# Mutations in a nanobody directed at a SnoaL-like protein

A tryptophan on a target loop marks the site, lying against several residues of the starting nanobody's third binding loop, CDR3. The target is a SnoaL-like domain-containing protein from an unclassified Microbispora. All structures and binding outcomes here are computed predictions, and none comes from an assay.

Target sequence: MPATPRDLLDRFQQAMLDFSPDSLADLFADEAIYEFVFWTPHRGPSQRYDGREEIRAGFRAAWGSVSKSPLTGFREVCVHETADAEVIISEGEMNAVNHATGRPFTSRFVLVLRARDGRIVHLRDYSDVLRTAAGLGRLTQLFDQVHAESAL

Starting nanobody: EVQLQASGGGFVQPGGSLRLSCAASGATFRGFSSGWFRQAPGKEREFVSAIVSGGGDTHYYADSVKGRFTISRDNSKNTVYLQMNSLRAEDTATYYCAWRAPGGEGLFTDYWGQGTQVTVSS

Computed backbone of the complex, before any changes:
């Protein structure tokens, strides 16, 4: 039996906790899309990775300079089965710690996940970029990029 | 592993033009945001221009450079450019390129190139 959308959601969250770009990328179809919905200008298209190998390379780059993962767990808020058997929607909470201060924090998210043939073919990631940056003490760094996006 | 090389700076008279390049190695960067920042002596680093990718490119400019500077990208060369026209003395600065890789849950890493000096003087 191919992995269900629910199976893939669970494995995706485990790959995030493992902080493993390879485990994460291997869940995706060869031509899958990972969309970062809130990494976008307020009026432009969302930032995304196109294809499994771009997803692998992107997460390697995003995680490769961090000596210790901030992620400590996930809490399921609600999972919605939809009328389309390929599509599941997850509302969740990420638990994390700022290793520089020792302070824990949380951040909420929504994932819209489409699965086909046991692989993720499209994931829209609605993560709370502002709250996560605040928890990590990176608001100044985030604001440099946010200022660029708001300069329209 | 990811390394950025900025180049193309130099000395130019007011009204002149320069083209800066920022070449990346170590990964394909089509899905990353990339941009230019500058820092003059005794001043804080400031935003100049950015390209944000999301299936297509969106271009941003600081008010002080709009109409004079153009940012562009060549994915086949893994390179971002800044075409600077109608240069003014106040454009004198060290110019830095940066690329941002998002990684889910609001995580990201920024990569910075070494600066390239632009001097606009008569």
């Amino acid at each position: 039996m191919p992995a269900t959308p629910r199976d893939l959601l669970d494995r995706f969250q485990q790959a995030m906790l493992d902080f493993s770009p390879d485990s994460l990328a291997d869940l995706f179809a060869d031509e899958a899309i990972y969309e970062f919905v809130f990494w976008t200008p307020h009026r432009g298209p969302s930032q995304r990775y196109d294809g499994r190998e771009e997803i692998r390379a992107g997460f390697r780059a995003a995680w490769g300079s961090v000596s210790k993962s901030p992620l400590t767990g996930f809490r399921e808020v609600c999972v919605h089965e939809t009328a389309d058997a390929e599509v599941i929607i997850s509302e969740g909470e990420m638990n994390a710690v700022n290793h520089a201060t020792g302070r824990p924090f949380t951040s909420r998210f929504v994932l819209v996940l489409r699965a086909r043939d046991g692989r993720i073919v499209h994931l829209r990631d609605y993560s709370d970029v502002l709250r996560t940056a605040a928890g990590l003490g990176r608001l100044t760094q985030l604001f440099d990029q946010v200022h660029a996006e708001s300069a329209l | 592993e990811v390394q950025l090389q900025a180049s193309g700076g130099g000395f130019v008279q007011p009204g002149g033009s320069l083209r800066l390049s920022c070449a990346a190695s170590g990964a394909t960067f089509r899905g990353f945001s990339s941009g230019w920042f500058r820092q003059a002596p005794g001043k804080e680093r400031e935003f100049v221009s950015a390209i944000v990718s999301g299936g297509g490119d969106t271009h941003y400019y600081a008010d002080s450079v709009k109409g004079r500077f153009t940012i562009s990208r060549d994915n086949s060369k893994n390179t971002v450019y800044l075409q600077m026209n109608s240069l003014r003395a106040e454009d004198t600065a060290t110019y830095y390129c940066a690329w941002r890789a998002p990684g889910g849950e609001g995580l990201f890493t920024d990569y910075w190139g070494q600066g390239t000096q632009v001097t606009v003087s008569s």

Numbering is sequential along each chain and follows no antibody scheme. Each design is made from, and compared with, the best so far, called the baseline.

## 1. Gly54Asn/Arg100Lys/Tyr111Phe

With Gly54Asn/Arg100Lys/Tyr111Phe, predicted binding gets much worse. Asn54 in CDR2 gains a hydrogen bond to target Pro45, but in CDR3, Lys100 loses target Trp39 and Gln141. Phe111, lacking a hydroxyl, gives up the bond to the backbone of target Ala61. The pose also shifts, so blame is hard to assign, and the starting nanobody remains the baseline.

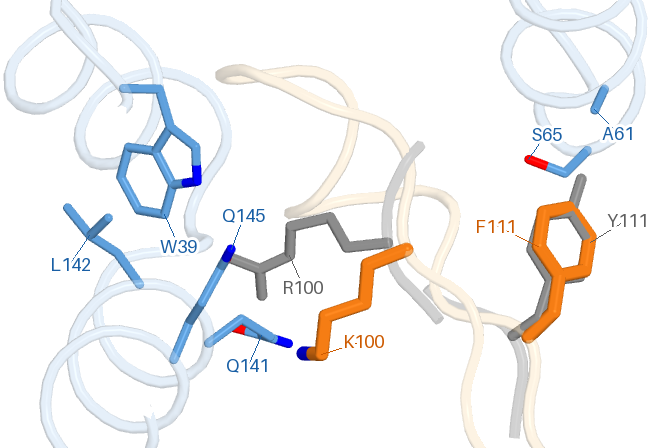
Arg100Lys and Tyr111Phe near target Trp39, Ala61 and Gln141, with old side chains gray, new ones orange and target residues blue. Throughout, dashed lines are the polar contacts of just the one model drawn; the text goes by what most predictions agree on, which may be fewer bonds.

## 2. Gly104Ser/Leu107Ile

Consider Gly104Ser/Leu107Ile, which is expected to worsen binding greatly. In the baseline CDR3, Gly104 grazes target residues including Met16, Tyr34 and Phe59, while Leu107 rests on target Phe19 and Pro70. The variant cannot be placed reliably, so its contacts are unknown. A lack of room for serine or for isoleucine's branching is only a possibility.

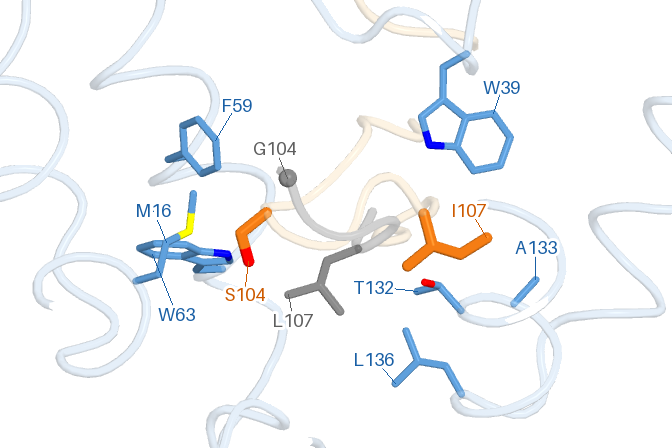
Gly104Ser and Leu107Ile with target Met16, Phe59 and Trp63.

## 3. Gly54Ser/Glu105Phe

Were the binder to take on Gly54Ser/Glu105Phe, the predicted result would be improved binding. Glu105 in CDR3 holds a charge among nonpolar target residues Met16, Phe74, Met94 and Phe109. Phenylalanine keeps these neighbors and adds target Phe12 and Leu111, plausibly suiting the pocket better. Ser54 settles against target Pro45 and may also contribute. Both mutations enter the baseline.

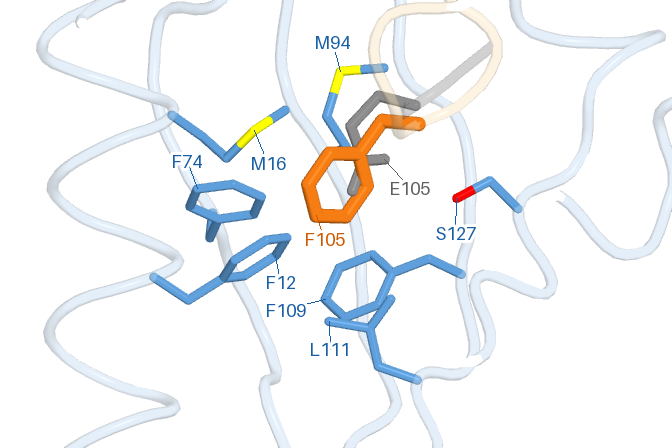
Glu105Phe among target Phe12, Met16, Phe74, Met94, Phe109 and Leu111.

## 4. Val52Arg/Pro102Leu/Phe108Trp

What Val52Arg/Pro102Leu/Phe108Trp does to modelled binding is improve it. Where valine hardly reaches the target, Arg52 in CDR2 hydrogen-bonds to the target backbone at Trp39 and Pro45. In CDR3, Leu102 keeps most of proline's contacts, and the larger ring of Trp108 adds target Ala133 and Leu142. Together these gains seem to outweigh losses such as the bond from binder Arg100 to target Gln141. All three mutations are carried forward.

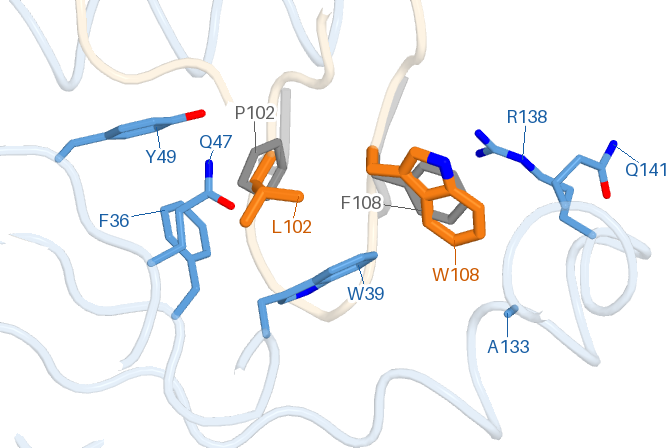
Pro102Leu and Phe108Trp with target Phe36, Trp39, Ala133 and Arg138.

## 5. Phe29Tyr/Gly103Arg

Per the model, binding after Phe29Tyr/Gly103Arg moves downward. Position 29 in CDR1 has no lasting target contact in either form. Arg103 in CDR3 lies against target Phe59, Ala62 and Trp63 but loses glycine's backbone hydrogen bond to Trp63. A bulky charge probably suits this nonpolar spot poorly.

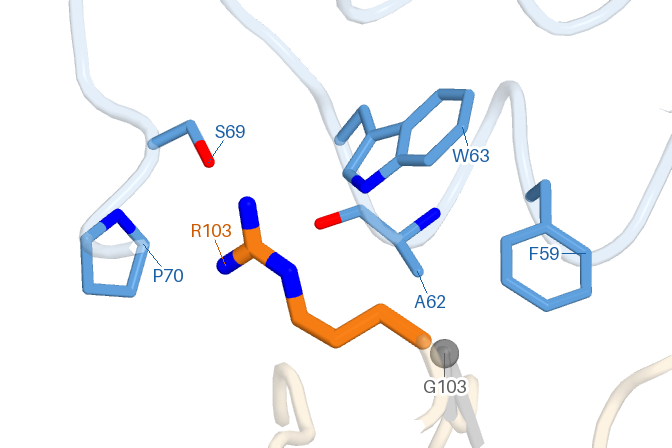
Gly103Arg beside target Phe59, Ala62 and Trp63.

## 6. Thr28Met/Gly106Asn/Trp108Thr

When it comes to Thr28Met/Gly106Asn/Trp108Thr, predicted binding gets worse. Position 28 in CDR1 still only grazes the target, and Asn106 in CDR3 gains a bond to target Ser127. Thr108 bonds to target Arg138 but gives up tryptophan's packing on the helical residues Ala133, Gln141 and Leu142. Binder Gly103 and Phe105 also lose backbone bonds, perhaps because the loop adjusts.

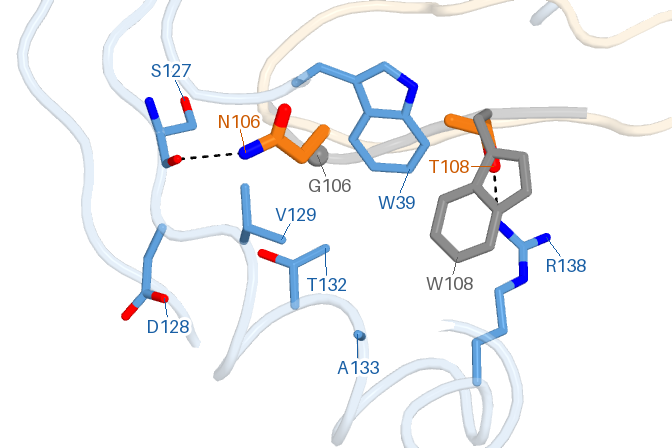
Gly106Asn and Trp108Thr with target Trp39, Ser127 and Arg138.

## 7. Thr28Trp/Gly31Arg/Arg100Ser

Consider Thr28Trp/Gly31Arg/Arg100Ser, which is predicted to weaken binding. CDR1 trades glancing contacts for closer ones: Trp28 meets target Ala57, and Arg31 forms salt bridges with target Asp50 and Glu54. Ser100 bonds to target Gln145 but leaves Trp39, and the backbone hydrogen bond between binder Ser53 and target Arg48 disappears. The new charge pairs apparently fail to compensate.

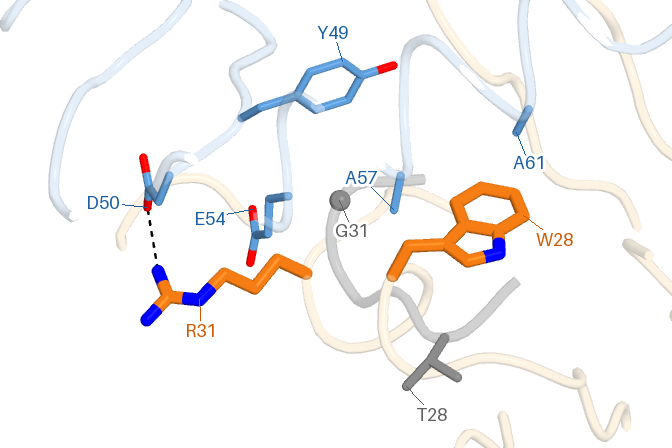
Thr28Trp and Gly31Arg near target Asp50, Glu54 and Ala57.

## 8. Gly55Glu/Gly106Val

Were the binder to adopt Gly55Glu/Gly106Val, the expected result would be weaker binding. Glu55 in CDR2 leans on target Arg48 but brings an acid near target Asp50. Val106 meets target Pro70 and Leu71, whereas glycine lies by Ser127 and Thr132. This change of neighbors suggests that valine forces an unfavorable turn in CDR3.

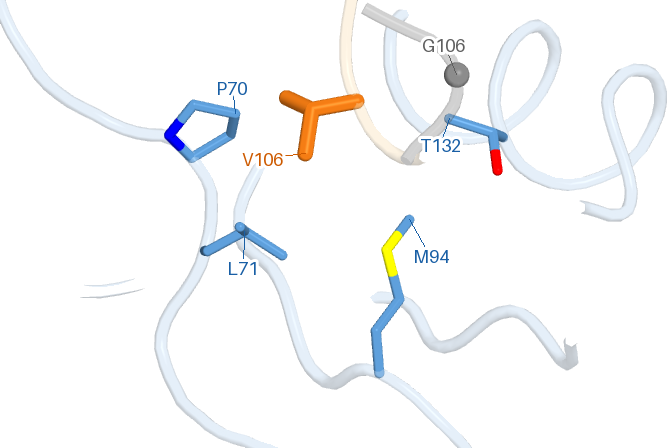
Gly106Val near target Pro70 and Leu71, with the old binder laid onto the new pose.

## 9. Gly31Tyr/Ser54Tyr/Gly103Val

What Gly31Tyr/Ser54Tyr/Gly103Val does to computed binding is reduce it sharply. Tyr31 gains packing on target Glu54, and Tyr54 spreads from target Pro45 to Arg48. Val103, though nonpolar, loses the backbone bond to target Trp63 just as arginine does. Binder Arg52 and Ser53 lose their bonds to target Trp39 and Arg48, suggesting that the added bulk displaces useful hydrogen bonds.

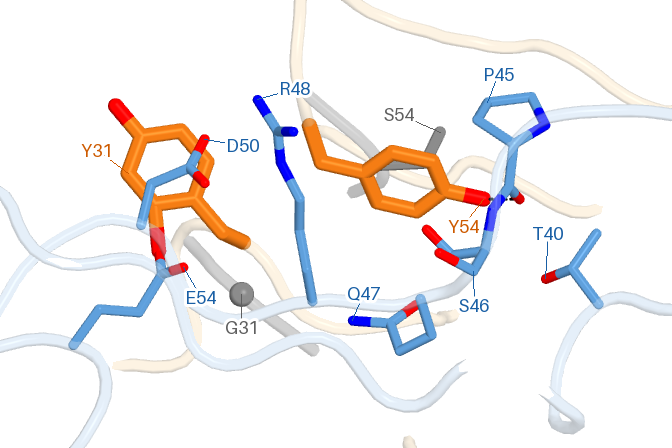
Gly31Tyr and Ser54Tyr with target Pro45, Arg48 and Glu54.

## 10. Ser54Phe/Thr58Ser/Leu102Val

Per the model, binding after Ser54Phe/Thr58Ser/Leu102Val falls below the baseline. Val102 keeps leucine's partners, and Ser58 in CDR2 gives up only a faint contact. Phe54 adds packing on target Arg48, yet binder Arg52 and Ser53 lose the same bonds as in design 9. An aromatic ring at binder position 54 may unseat CDR2.

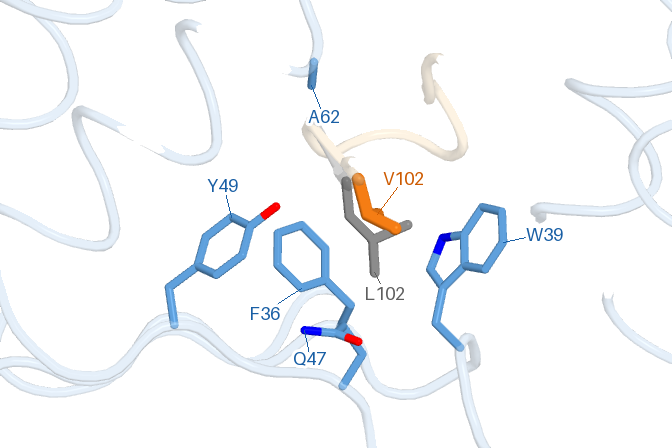
Leu102Val against target Phe36, Trp39 and Gln47.

## 11. Phe32Met/Ala50Lys/Arg100Thr

With Phe32Met/Ala50Lys/Arg100Thr, predicted binding gets better. Met32 in CDR1 keeps the contact with target Ala61, and Lys50 in CDR2 just reaches target Gln145. Thr100 exchanges arginine's packing for a hydrogen bond to Gln145, which binder Asp110 now also engages. These polar contacts may explain the gain, although binder Arg52 loses hold of target Trp39 and Pro41. All three mutations join the baseline.

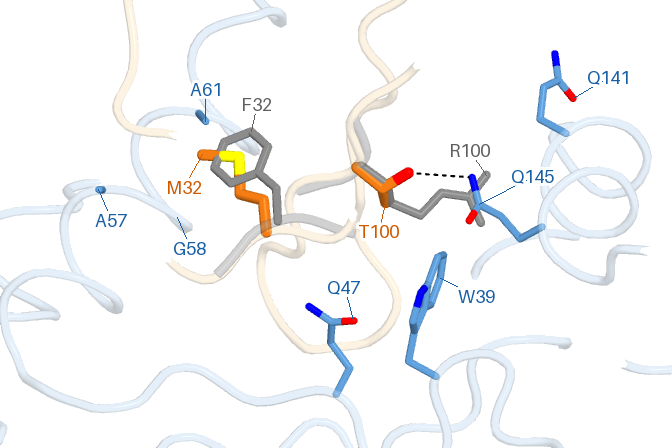
Phe32Met and Arg100Thr with target Trp39, Ala61 and Gln145.

## 12. Arg52Leu/Trp108Leu

Consider Arg52Leu/Trp108Leu, which is expected to weaken binding severely. Leu52 cannot make arginine's hydrogen bonds to target Thr40 and Pro45, and neighboring Ser53 and Ser54 lose their contacts too. Leu108 retains only target Trp39, leaving the helical surface around Arg138. Weakening CDR2 and CDR3 together probably accounts for the size of the drop.

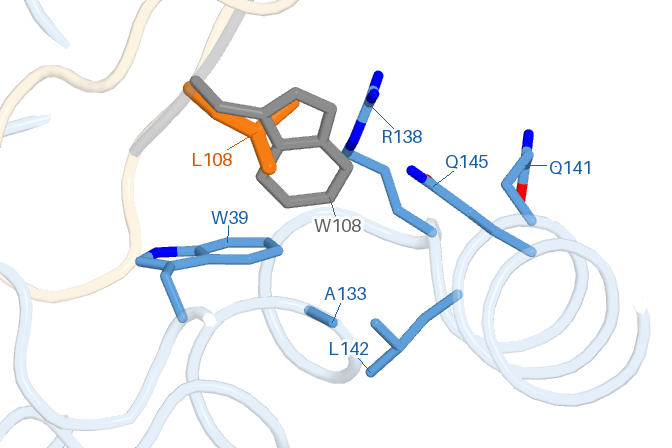
Trp108Leu with target Trp39, Arg138 and Leu142.

## 13. Ser54Gly/Trp108Phe

Were the binder to take on Ser54Gly/Trp108Phe, the modelled result would be reduced binding. Both mutations restore starting residues. Gly54 only brushes target Pro45, and binder Ser53 loses its bond to target Arg48, possibly through added flexibility. Phe108 keeps most of tryptophan's contacts but misses target Ala133. Either change could be responsible.

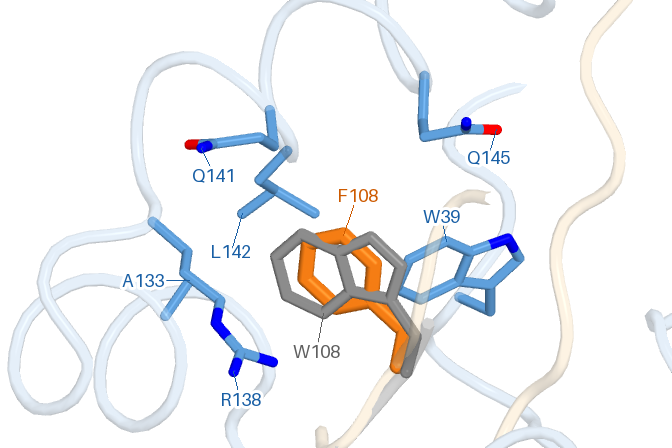
Trp108Phe with target Trp39, Ala133 and Arg138.

## 14. Ser53Arg/Leu102Val/Asp110Ser

What Ser53Arg/Leu102Val/Asp110Ser does to predicted binding is reduce it greatly. Val102 and Ser110 in CDR3 keep their predecessors' partners, whereas Arg53 loses the backbone pairing with target Arg48. Binder Arg52 and Ser54 also shed packing, which points to a disturbed CDR2. Binder Phe105 parting from target Leu111 may add to the cost.

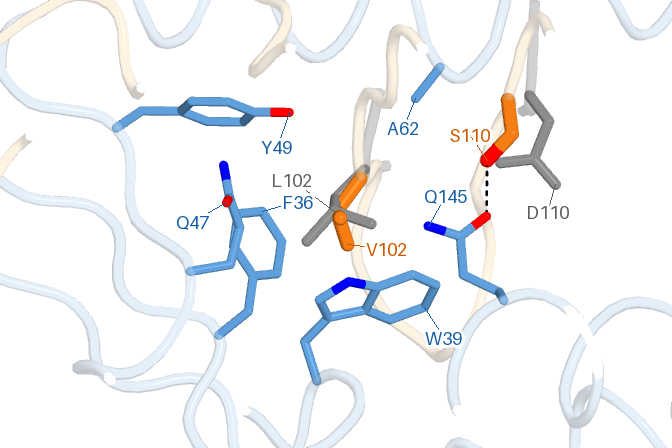
Leu102Val and Asp110Ser with target Phe36, Trp39 and Gln145.

## 15. Gly56Arg/Leu107Lys

In the model, binding after Gly56Arg/Leu107Lys moves downward. Position 56 in CDR2 has no stable partner before or after. Lys107 keeps target Pro70 but loses Leu71, a nonpolar patch that likely prefers leucine to a charged chain. The bond from binder Ser53 to target Arg48 also goes, for reasons the contacts do not reveal.

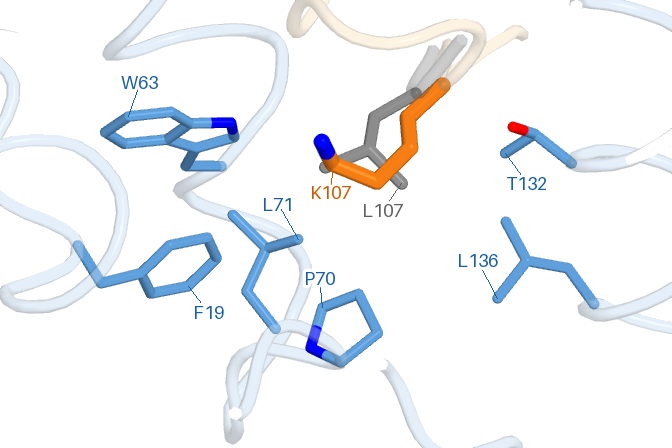
Leu107Lys beside target Pro70 and Leu71.

## 16. Ser53His/Ser54Arg/Phe105Gly

As for Ser53His/Ser54Arg/Phe105Gly, computed binding gets worse. Gly105 keeps backbone bonds to target Ser127 and Thr132 but vacates the hydrophobic pocket, and His53 loses the pairing with target Arg48. Arg54 trades target Pro45 for salt bridges with target Asp50 and Glu54, which seem insufficient to repay those losses.

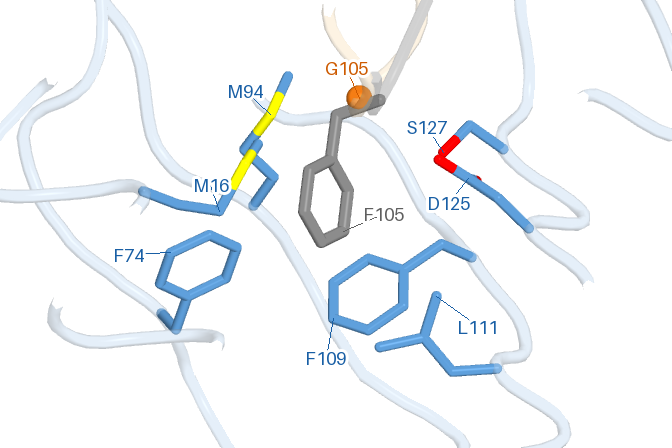
Phe105Gly among target Met16, Phe74, Met94 and Phe109.

## 17. Lys50Tyr/Gly103Gln

Consider Lys50Tyr/Gly103Gln, which is predicted to make binding much worse. Tyr50, like lysine, only skims the target. Gln103 replaces glycine's backbone bond to target Trp63 with a side-chain bond. Meanwhile binder Trp108 loses target Gln141 and Leu142, and binder Thr109 its bond to target Ser65, suggesting that CDR3 shifts to accommodate glutamine.

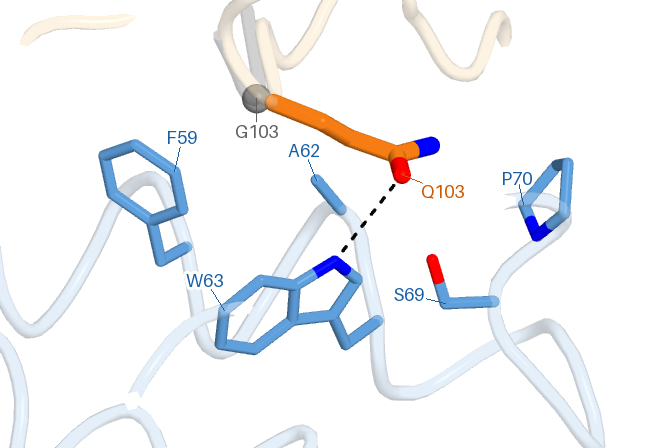
Gly103Gln beside target Ala62 and Trp63.

## What the target wants from a binder

Design 11 is the best overall, with predicted binding far better than at the start. It carries Phe32Met/Ala50Lys/Val52Arg/Gly54Ser/Arg100Thr/Pro102Leu/Glu105Phe/Phe108Trp.

Final sequence: EVQLQASGGGFVQPGGSLRLSCAASGATFRGMSSGWFRQAPGKEREFVSKIRSSGGDTHYYADSVKGRFTISRDNSKNTVYLQMNSLRAEDTATYYCAWTALGGFGLWTDYWGQGTQVTVSS

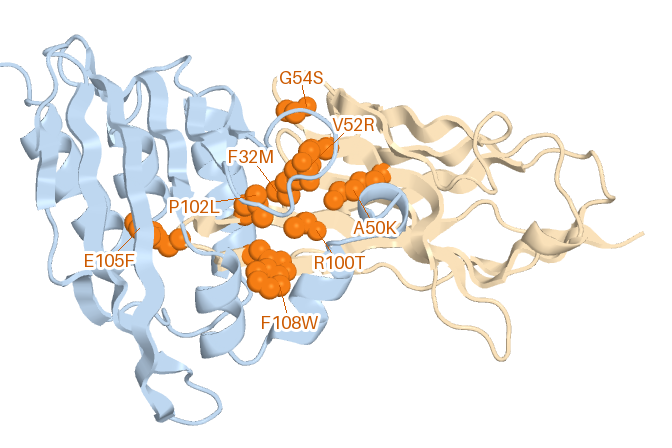
The final complex, with the target pale blue, the binder pale orange and side chains that differ from the start as orange spheres.

Because the mutations come in groups, preferences at single positions are inferences. The predictions favor an interface carried by hydrophobic CDR3 residues: phenylalanine at 105 in the nonpolar pocket, tryptophan at 108 between target Trp39 and the helical surface, and leucines at 102 and 107. Short polar side chains at binder positions 100 and 110 suit target Gln145.

In CDR2, they favor a long hydrogen-bond donor at 52 and serines at 53 and 54, preserving the backbone pairing with target Arg48. They disfavor replacing binder glycines 103, 104 and 106, shrinking the aromatics at 105 and 108, placing a charge at 107, and adding bulk or salt bridges at the expense of backbone hydrogen bonds.